Client: The target is the protein-export chaperone SecB from the PVC group, possibly just one domain of it. The site is a face of strands with neighbouring loop and helix residues, and the binder is an antibody Fv.

Target sequence: MKRSPLQLENYFITALNVTANRDYNPQQGGELKDEGLEIEPYFTPKADSPRSWQVILHIQLQSASGRNVPYYFMVEIVGFFTVSESYPDDKIEWLVRTNATSVLYSTAREILRNTMAQGPFSPLLLPTASFYLPETFKMLEKNEEKG

Starting Fv: VH: QVQLQESGPGLVKPSETLSLTCTVSGGFTSTLTKISGWIRQPPGKGLEWIGSIDDSGSTNYNPSLKSRVTISVDTSKNQFSLKMNSMTAADTAVYYCARDEGRWLWPDDDHKDYQFHYWGQGTLVTVSS VL: QSALTQPPSVSGAPGQRVAISCTGSSANIGAGNFVHWYQQLPRTAPKLLIYGNKYRPSGVPDRFSGSQSGTSASLVITGLQPEDEADYFCQSWDDDDDAVVFGTGTKVTVL

Predicted complex (target, then binder):
């Protein structure tokens, strides 16, 4: 195994909410569909340290969606990443936008799953996601002009 | 998706006070401190930053306008406001509200950085008798 | 109070390269503060085009690129398109004024 050119130096959850859906009908599904699941990342380089990045990921499924799922939820996760000095300068942003988002998404998936495991219904699992081509992967993210 | 909308009068008399409100809708619940700003553009001219406020109420103002500008925030209503005293014809402009998504603090980095990710559509304010 | 200096206008034919300079001082760009760029299409609000000197938000074509050196920044448009005809503004933070500072603006004309 080799170390990735993108390293997660630290992360933390700044907001976490999980609410059981008392009207959940297990006979009629519970599969999380892309519609209603909202995911929004933000990427900020550090001044004078262009290989240091802060990435913030918002993930939510609101009760207003009306979906037959066992839980509604929200999580805000912040990650601090560094990019190896040997990685090409012109590809740093691509690496961060694709790989850092995936790292935080996978981390948030397990945090949400563990939190739901304390609840009355089986945990809802976030789908596997790709962040490489936003227009190709529209079902997870729907904002063309987000930075 | 975050949306911003300016509201307020389009006409103000000389020497009177302009009062504008920006309503923020959509987006995610966040514990990050967001930066909300006011920028104006006289017809056919460039952008001038008026000032900004964070969710805690901490403000920064354009030094040339500071003596007559007050910006406030009401996080319970998702609104922030501009008051500008002693309006003159030179203050005729399109007024924009704008929003920086916010970020967490970097240890040992004191650089200020405002990135206006979202803008309202703008409202023309004319100062005329 | 202070402004970043930009040329009032630049022009190019479709497919050509244009560059827009943004000249600041040691108190803003030269202090290591980021430069951001906004595109303003006619009768619309500004839109963030480049942030952190050189990074593109989602949806911004790769024909737009930014750079910074010393007290100056540059926005480059390659493969100029008719829809690129707009006003462009740079923006930074001024440490001396404790304020946001915008550039004077550049009108890009596509011939």
């Amino acid at each position: 195994m080799k170390r990735s050119p993108l390293q997660l130096e630290n992360y933390f959850i700044t907001a976490l909410n999980v609410t059981a859906n008392r009207d959940y009908n297990p006979q009629q599904g519970g599969e999380l569909k892309d519609e209603g699941l909202e995911i929004e990342p933000y990427f900020t380089p550090k001044a004078d340290s262009p290989r240091s990045w802060q990435v913030i990921l918002h993930i939510q499924l609101q009760s207003a969606s009306g979906r037959n799922v066992p839980y509604y939820f929200m999580v805000e996760i912040v990650g601090f990443f560094t990019v190896s000095e040997s990685y090409p300068d012109d590809k740093i942003e691509w690496l961060v936008r694709t790989n850092a988002t995936s790292v935080l998404y996978s981390t948030a998936r397990e945090i949400l799953r563990n939190t739901m495991a304390q609840g009355p219904f089986s945990p809802l699992l976030l789908p596997t996601a790709s962040f490489y081509l936003p227009e190709t992967f529209k079902m997870l993210e729907k904002n063309e002009e987000k930075g | 998706q975050v949306q911003l909308q300016e509201s307020g009068p389009g006409l103000v008399k000389p020497s009177e006070t302009l009062s504008l409100t920006c309503t923020v809708s959509g987006g995610f619940t966040s514990t990050l401190t967001k930066i909300s700003g006011w920028i104006r553009q006289p017809p056919g001219k460039g952008l001038e930053w008026i000032g900004s406020i964070d969710d805690s109420g901490s403000t920064n103002y354009n030094p040339s306008l500071k003596s007559r500008v007050t910006i406030s925030v009401d996080t319970s209503k998702n609104q922030f406001s501009l008051k500008m005293n002693s309006m003159t014809a030179a203050d005729t402009a399109v007024y924009y509200c704008a929003r920086d998504e916010g970020r967490w603090l970097w240890p040992d980095d004191d650089h200020k950085d405002y990135q206006f990710h979202y803008w309202g559509q703008g409202t023309l304010v004319t100062v005329s008798s | 109070q202070s402004a970043l200096t930009q040329p009032p206008s630049v022009s190019g034919a479709p497919g050509q390269r244009v560059a827009i300079s943004c000249t600041g001082s040691s108190a803003n760009i030269g202090a290591g503060n980021f430069v951001h760029w906004y595109q303003q299409l006619p009768r619309t609000a500004p839109k963030l085009l480049i942030y952190g000197n050189k990074y593109r938000p989602s949806g911004v074509p790769d024909r737009f690129s930014g750079s910074q050196s010393g007290t100056s920044a540059s926005l480059v448009i390659t493969g100029l398109q008719p829809e690129d005809e707009a006003d462009y503004f740079c923006q930074s933070w001024d440490d001396d004024d404790d304020a946001v500072v915008f550039g004077t603006g550049t009108k890009v004309t596509v011939l």

Consultant: The structures and binding effects here all come from assessing computed models, not from measurement. Numbering is sequential along each chain, and residues without a heavy-chain or light-chain label are the target's. Each trial is compared with the reference, the best design so far.

Client: What does heavy-chain T29I+L32Y do?

Consultant: It is predicted to destabilize the complex. In the reference, these CDR-H1 residues lie against M74, and against I56 and E76, respectively. The variant has no reliable placement on the target. Tyrosine may be too bulky for the leucine's space, but the two mutations cannot be separated here.

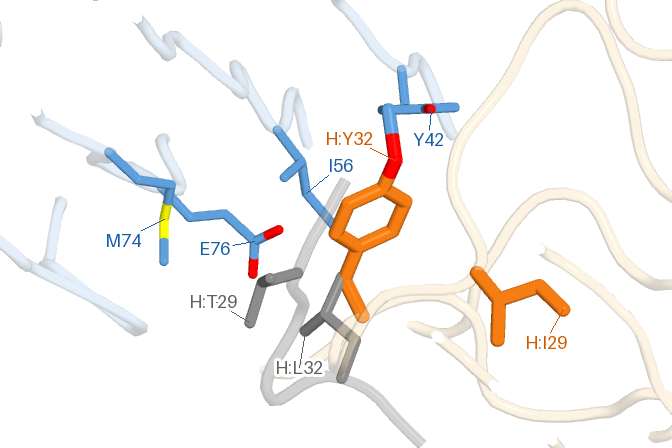
Heavy-chain T29I+L32Y near Y42, I56, M74 and E76, with old side chains gray, new ones orange and target residues blue. Here and below, any dashes link polar atoms that lie close in one sampled model; the discussion ignores those that don't recur across predictions.

Client: And heavy-chain W104L, in CDR-H3?

Consultant: The modelled interaction gets stronger, and this becomes the reference. Tryptophan touches F12 and T14, with a backbone hydrogen bond to Q54. Leucine keeps all that and also reaches V78 and F80, while heavy-chain L32 gains contact with T14. A smaller, branched side chain apparently settles into this largely hydrophobic patch better than a broad, rigid ring.

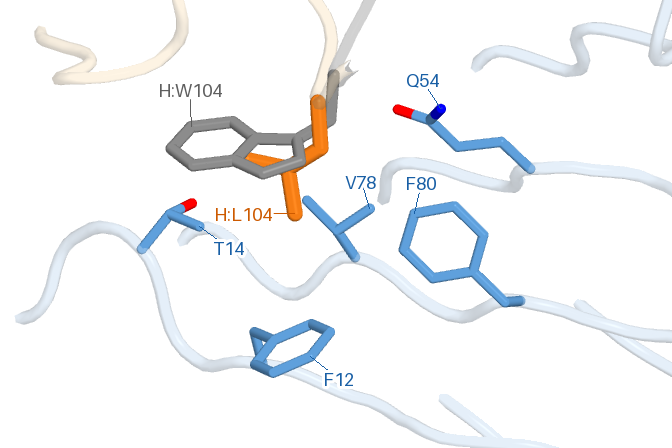
Heavy-chain W104L with F12, T14, Q54, V78 and F80.

Client: How about heavy-chain N60Y+E101I?

Consultant: The pair is predicted to stabilize the complex and is carried forward. In CDR-H3, heavy-chain E101 only grazes Y42 and H58 in the reference, whereas isoleucine rests against Y42. A hydrocarbon plausibly suits that ring better than a carboxylate, which is costly to strip of water. Heavy-chain position 60, in CDR-H2, has no lasting contact either way, though a contribution from it is not excluded.

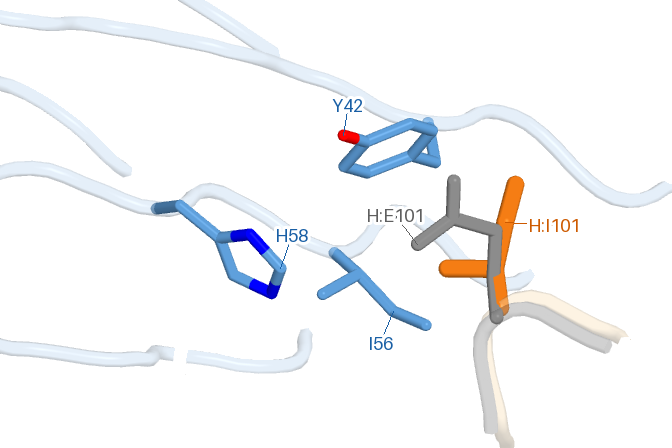
Heavy-chain E101I beside Y42, I56 and H58.

Client: What comes of heavy-chain S30A + light-chain Y51L?

Consultant: The modelled interaction gets much weaker. Heavy-chain S30 hydrogen-bonds to E76, which alanine merely brushes. Light-chain Y51, a framework residue, lies against F43 and hydrogen-bonds to its backbone and to R97; leucine offers only contact with P45. Heavy-chain F28 also loses V75. Both mutations remove a hydroxyl, so lost hydrogen bonding is a likely cause.

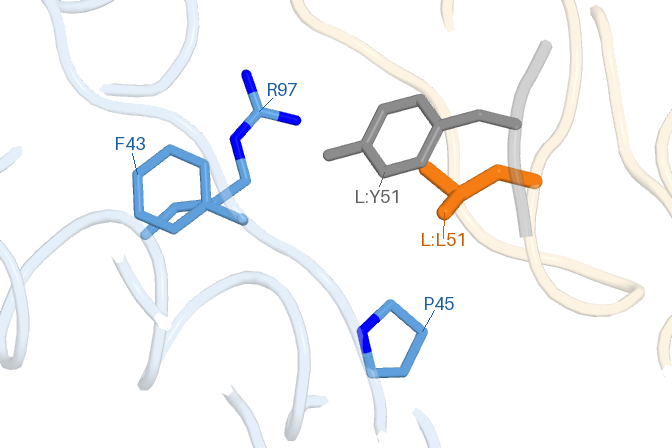
Light-chain Y51L with F43, P45 and R97.

Client: Take heavy-chain F28W+I101L+R103K + light-chain Y55K.

Consultant: That is predicted to destabilize the complex severely, and no dependable binding arrangement emerges. In the reference, heavy-chain F28 spans H58, Q60, M74, V75 and E76, heavy-chain I101 meets Y42, and heavy-chain R103 skims Q54 and I56. Light-chain Y55 covers P45, W53 and E93. Enlarging one well-seated ring and swapping another for a flexible charge could each be costly.

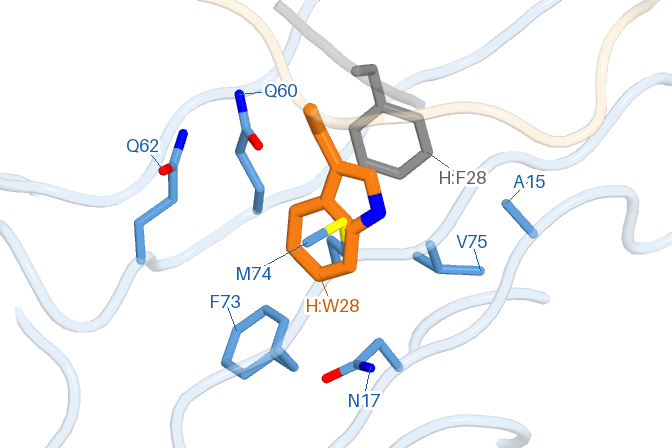
Heavy-chain F28W laid onto the earlier design's pose, near A15, Q60, M74 and V75.

Client: What about heavy-chain R103G + light-chain N33Y?

Consultant: The modelled interaction weakens. Arginine's light touch on Q54 and I56 shrinks to Q54 alone, and light-chain position 33 has no persistent contact before or after. The binder shifts: heavy-chain T33 and G102 gain hydrogen bonds to E76 and Q54, but heavy-chain L32 leaves T14, I56 and E76. Glycine may loosen CDR-H3, with the new bonds failing to repay the lost packing.

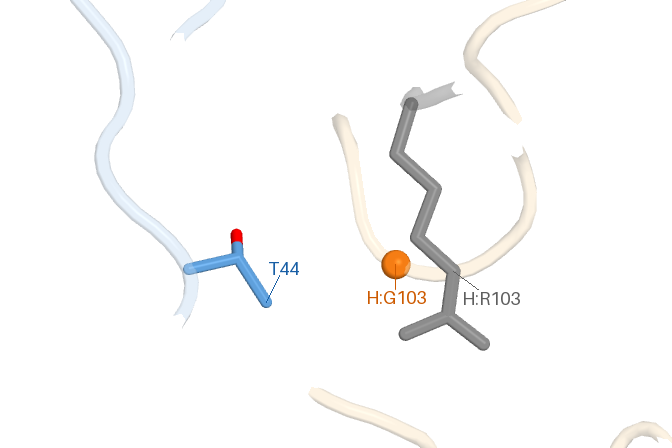
Heavy-chain R103G near T44, with the old binder laid onto the new pose.

Client: And heavy-chain Y60S+H111G + light-chain F34N+Y55R?

Consultant: A large destabilization is predicted, with the binder's position left uncertain. Heavy-chain Y60 has no regular contact to lose. However, heavy-chain H111 touches A47 and hydrogen-bonds to D48, light-chain F34 lines P45, K46 and A47, and light-chain Y55 meets P45, W53 and E93. Removing these rings together probably strips away much of the grip around that target loop.

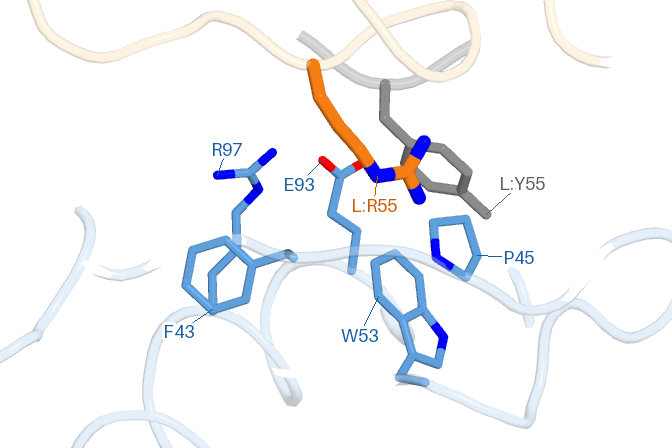
Light-chain Y55R with F43, P45, W53, E93 and R97.

Client: How does heavy-chain T31S+R103G fare?

Consultant: It is predicted to destabilize the complex. Heavy-chain T31 hydrogen-bonds to the T14 backbone, whereas serine bonds to E76, and the glycine's backbone bonds to Q54. The binder moves, bringing heavy-chain T33 onto I56 and E76, while heavy-chain S30 loses its E76 bond and heavy-chain L32 leaves I56 and E76. Both R103G variants displace that leucine, which points toward the glycine without isolating it.

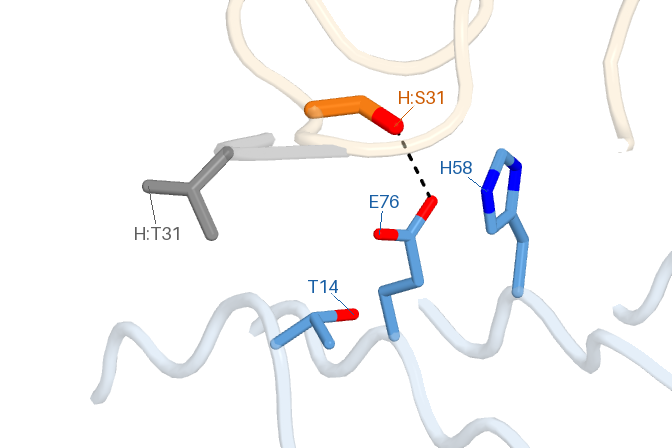
Heavy-chain T31S with T14, H58 and E76.

Client: What happens with heavy-chain L104A + light-chain Y51V?

Consultant: The modelled interaction becomes far weaker. Alanine retains F12, F80 and the backbone bond to Q54, but no longer reaches T14 or V78. Valine keeps none of the tyrosine's contacts with F43 and R97. Both replacements seem too short for their sites, and either could dominate the loss.

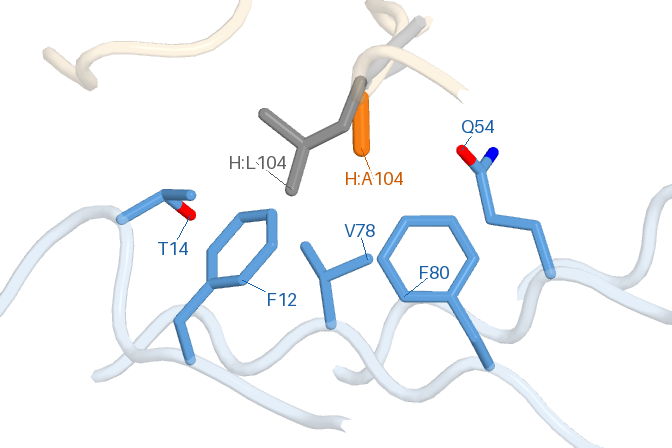
Heavy-chain L104A with F12, T14, Q54, V78 and F80.

Client: And heavy-chain L104G+Y118G?

Consultant: These are predicted to destabilize the complex greatly. Glycine gives up the leucine's hydrophobic patch and Q54 bond, only brushing T44 and Q54. Heavy-chain Y118 takes its hydrogen bond to Y42 with it. The binder repositions and forms backbone bonds to T44 and Q54, but heavy-chain L32 loses I56 and E76, and heavy-chain W106 loses S52. Backbone bonding appears a poor substitute for these side chains.

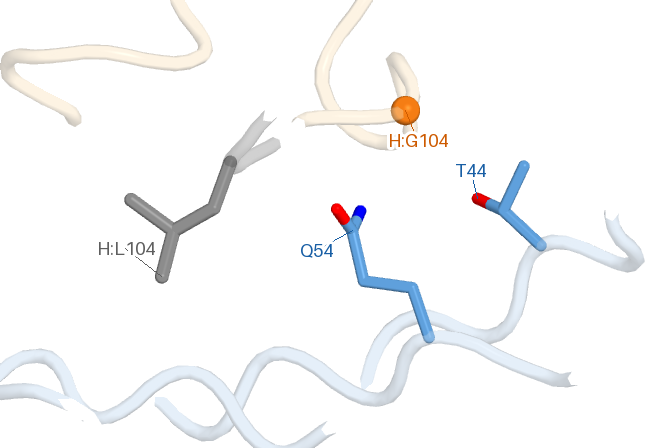
Heavy-chain L104G near T44 and Q54, with the old binder laid onto the new pose.

Client: Consider heavy-chain I101F+R103K+L104F + light-chain G32L.

Consultant: Here the modelled interaction is much weaker. Heavy-chain F101 extends beyond Y42 to E40, I56 and H58, but heavy-chain F104 misses T14 and V78, as tryptophan also misses V78. Lysine skims Q54 and I56 like the arginine, and light-chain L32 loses the glycine's faint contact with A47 and D48. As the binder shifts, heavy-chain H111 loses its D48 bond and light-chain F34 leaves P45 and K46. Added bulk may improve local coverage while prying other parts away.

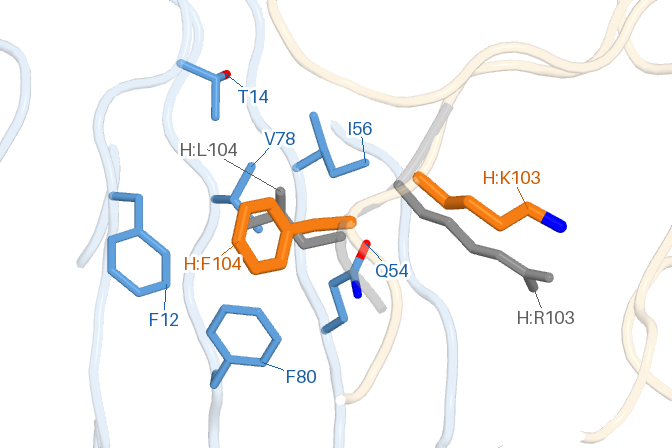
Heavy-chain R103K+L104F with F12, T14, Q54, I56, V78 and F80.

Client: What about heavy-chain F28V+I101V+L105W + light-chain Y55F?

Consultant: The prediction is a strongly destabilized complex. The binder shifts, and heavy-chain V28 keeps only H58 from the phenylalanine's broad footprint. Heavy-chain W105 loses the leucine's slight contact with F80. Heavy-chain V101 still meets Y42, and light-chain F55 keeps the tyrosine's partners. Shrinking heavy-chain F28 is the most visible loss, though not a proven cause.

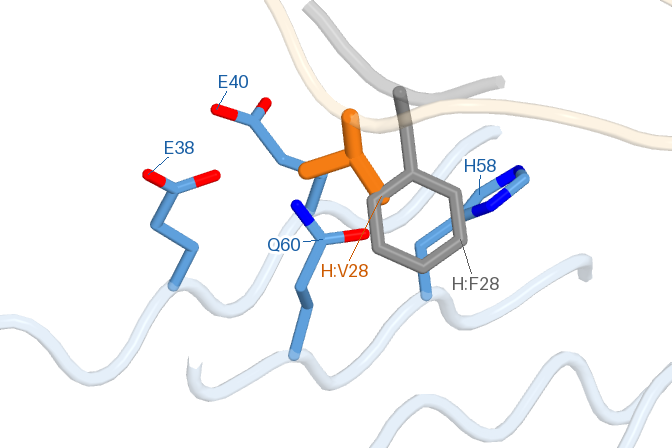
Heavy-chain F28V near E38, E40, H58 and Q60, with the old binder laid onto the new pose.

Client: And heavy-chain T29I+L105P+D109A+H117F?

Consultant: The modelled interaction strengthens, making this the reference. Heavy-chain F117 lies against Y42, where histidine has no steady contact. Proline grazes F80 as leucine does and may stiffen CDR-H3. Alanine gives up the aspartate's contact with K46, and isoleucine the threonine's faint one with A15. The new aromatic contact is an attractive explanation, but the gain belongs to the set. T29I is tolerated here, which casts suspicion on heavy-chain L32Y in the first trial.

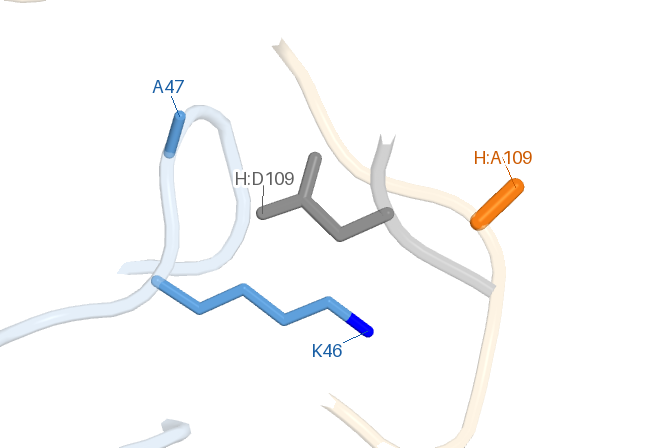
Heavy-chain D109A beside K46 and A47.

Client: What does heavy-chain R103A do alone?

Consultant: It is predicted to destabilize the complex. In this reference the arginine rests against T44. Alanine loses that and just grazes Q54 and I56, although heavy-chain I101 gains I56. Together with the glycine variants, this suggests that a long side chain helps here, through contact or by supporting the loop.

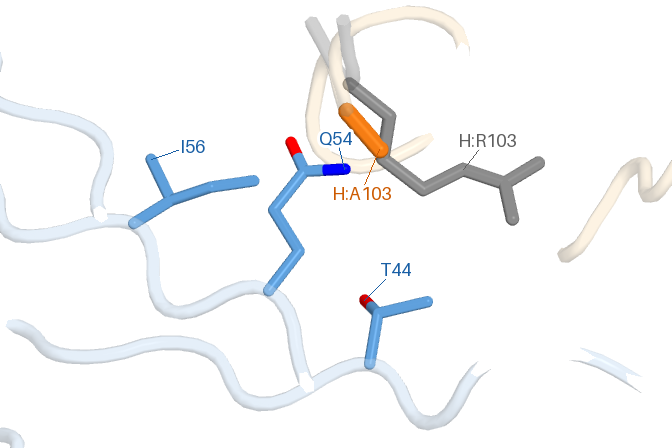
Heavy-chain R103A with T44, Q54 and I56.

Client: How about heavy-chain D110G+F117L?

Consultant: The modelled interaction gets weaker. Glycine brushes K46 as aspartate does, and leucine still meets Y42, so the contacts do not explain the result. Lost aromatic character or a floppier CDR-H3 are possibilities.

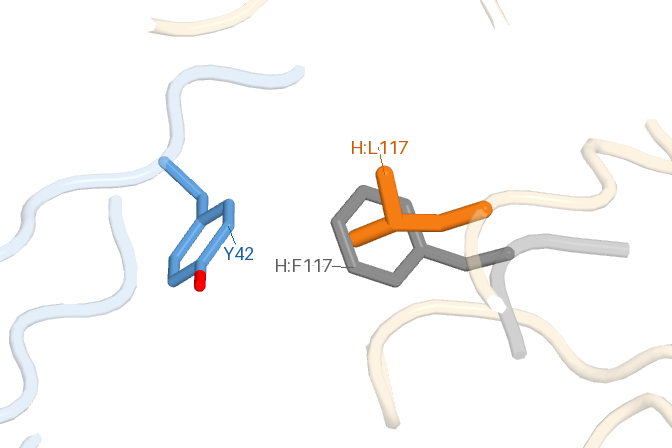
Heavy-chain F117L beside Y42.

Client: And heavy-chain L104G + light-chain S58H?

Consultant: A major destabilization is predicted, and the variant cannot be placed with confidence. Light-chain S58 has only marginal contact with E40, whereas heavy-chain L104 engages F12, T14, V78 and F80. Emptying that patch is the likelier cause, consistent with the other variants that shorten this leucine.

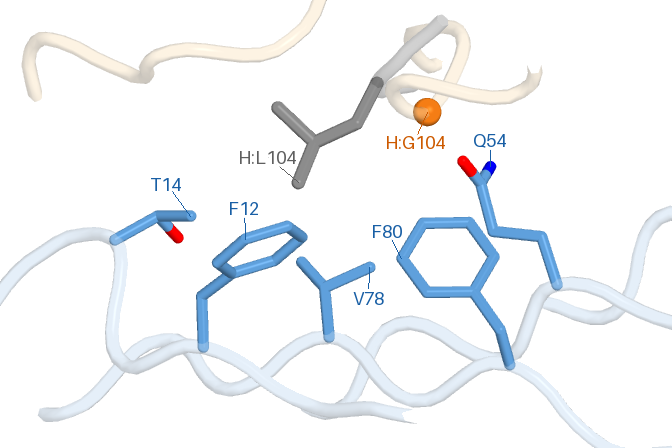
Heavy-chain L104G with F12, T14, Q54, V78 and F80.

Client: What comes of heavy-chain T59A + light-chain D96S?

Consultant: The pair is predicted to stabilize the complex and becomes the reference. Neither position, in CDR-H2 and CDR-L3 respectively, holds a contact with the target before or after. Elsewhere, heavy-chain W106 gains T44 and heavy-chain D108 loses its salt bridge to K46. The effect seems indirect, and the contacts leave its cause unclear.

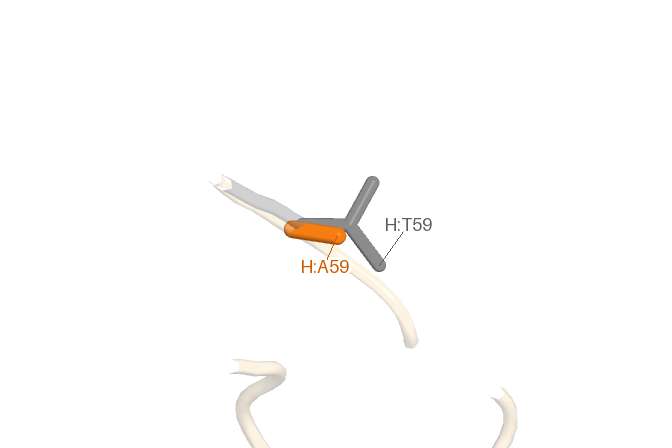
Heavy-chain T59A, with the old binder laid onto the new pose and no target residue close enough to draw.

Client: Which design is best overall?

Consultant: That one, carrying heavy-chain T29I+T59A+N60Y+E101I+W104L+L105P+D109A+H117F + light-chain D96S. Its interface is confidently modelled, and its predicted interaction is far stronger than the starting design's.

Final Fv: VH: QVQLQESGPGLVKPSETLSLTCTVSGGFISTLTKISGWIRQPPGKGLEWIGSIDDSGSAYYNPSLKSRVTISVDTSKNQFSLKMNSMTAADTAVYYCARDIGRLPWPDADHKDYQFFYWGQGTLVTVSS VL: QSALTQPPSVSGAPGQRVAISCTGSSANIGAGNFVHWYQQLPRTAPKLLIYGNKYRPSGVPDRFSGSQSGTSASLVITGLQPEDEADYFCQSWDDSDDAVVFGTGTKVTVL

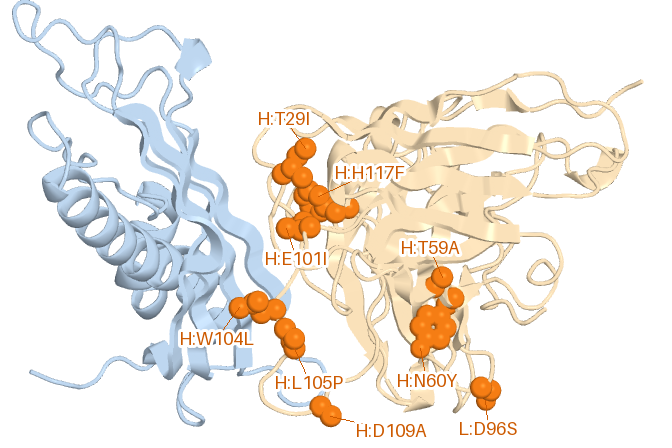
The whole final complex, with the target pale blue, the binder pale orange and side chains that differ from the start as orange spheres.

Client: So what does this target want from a binder?

Consultant: The predictions favor well-fitted hydrophobic side chains flanked by hydrogen bonds. The clearest preference is leucine at heavy-chain 104, against F12, T14, V78 and F80. Beside it, heavy-chain W106 spans T44 to K46, S52 to Q54, and F80, while heavy-chain 103 does better with arginine than alanine. Around Y42, the favored combination is heavy-chain I101 and F117, with a hydrogen bond from heavy-chain Y118.

On the strands, the best model uses a ring at heavy-chain F28, a compact hydrophobe at heavy-chain L32, and hydroxyls at heavy-chain S30 and T31 for E76. The stretch from P45 to D48 takes rings from light-chain F34 and Y55 and heavy-chain H111, while light-chain Y51 bridges F43 and R97.

Most of these preferences rest on grouped mutations or modelled contacts alone. With that caution, the predictions argue against glycine substitutions in CDR-H3, shorter or aromatic residues at heavy-chain 104, resizing heavy-chain F28, removing the bonding hydroxyls, and trading the light-chain rings for small or charged side chains.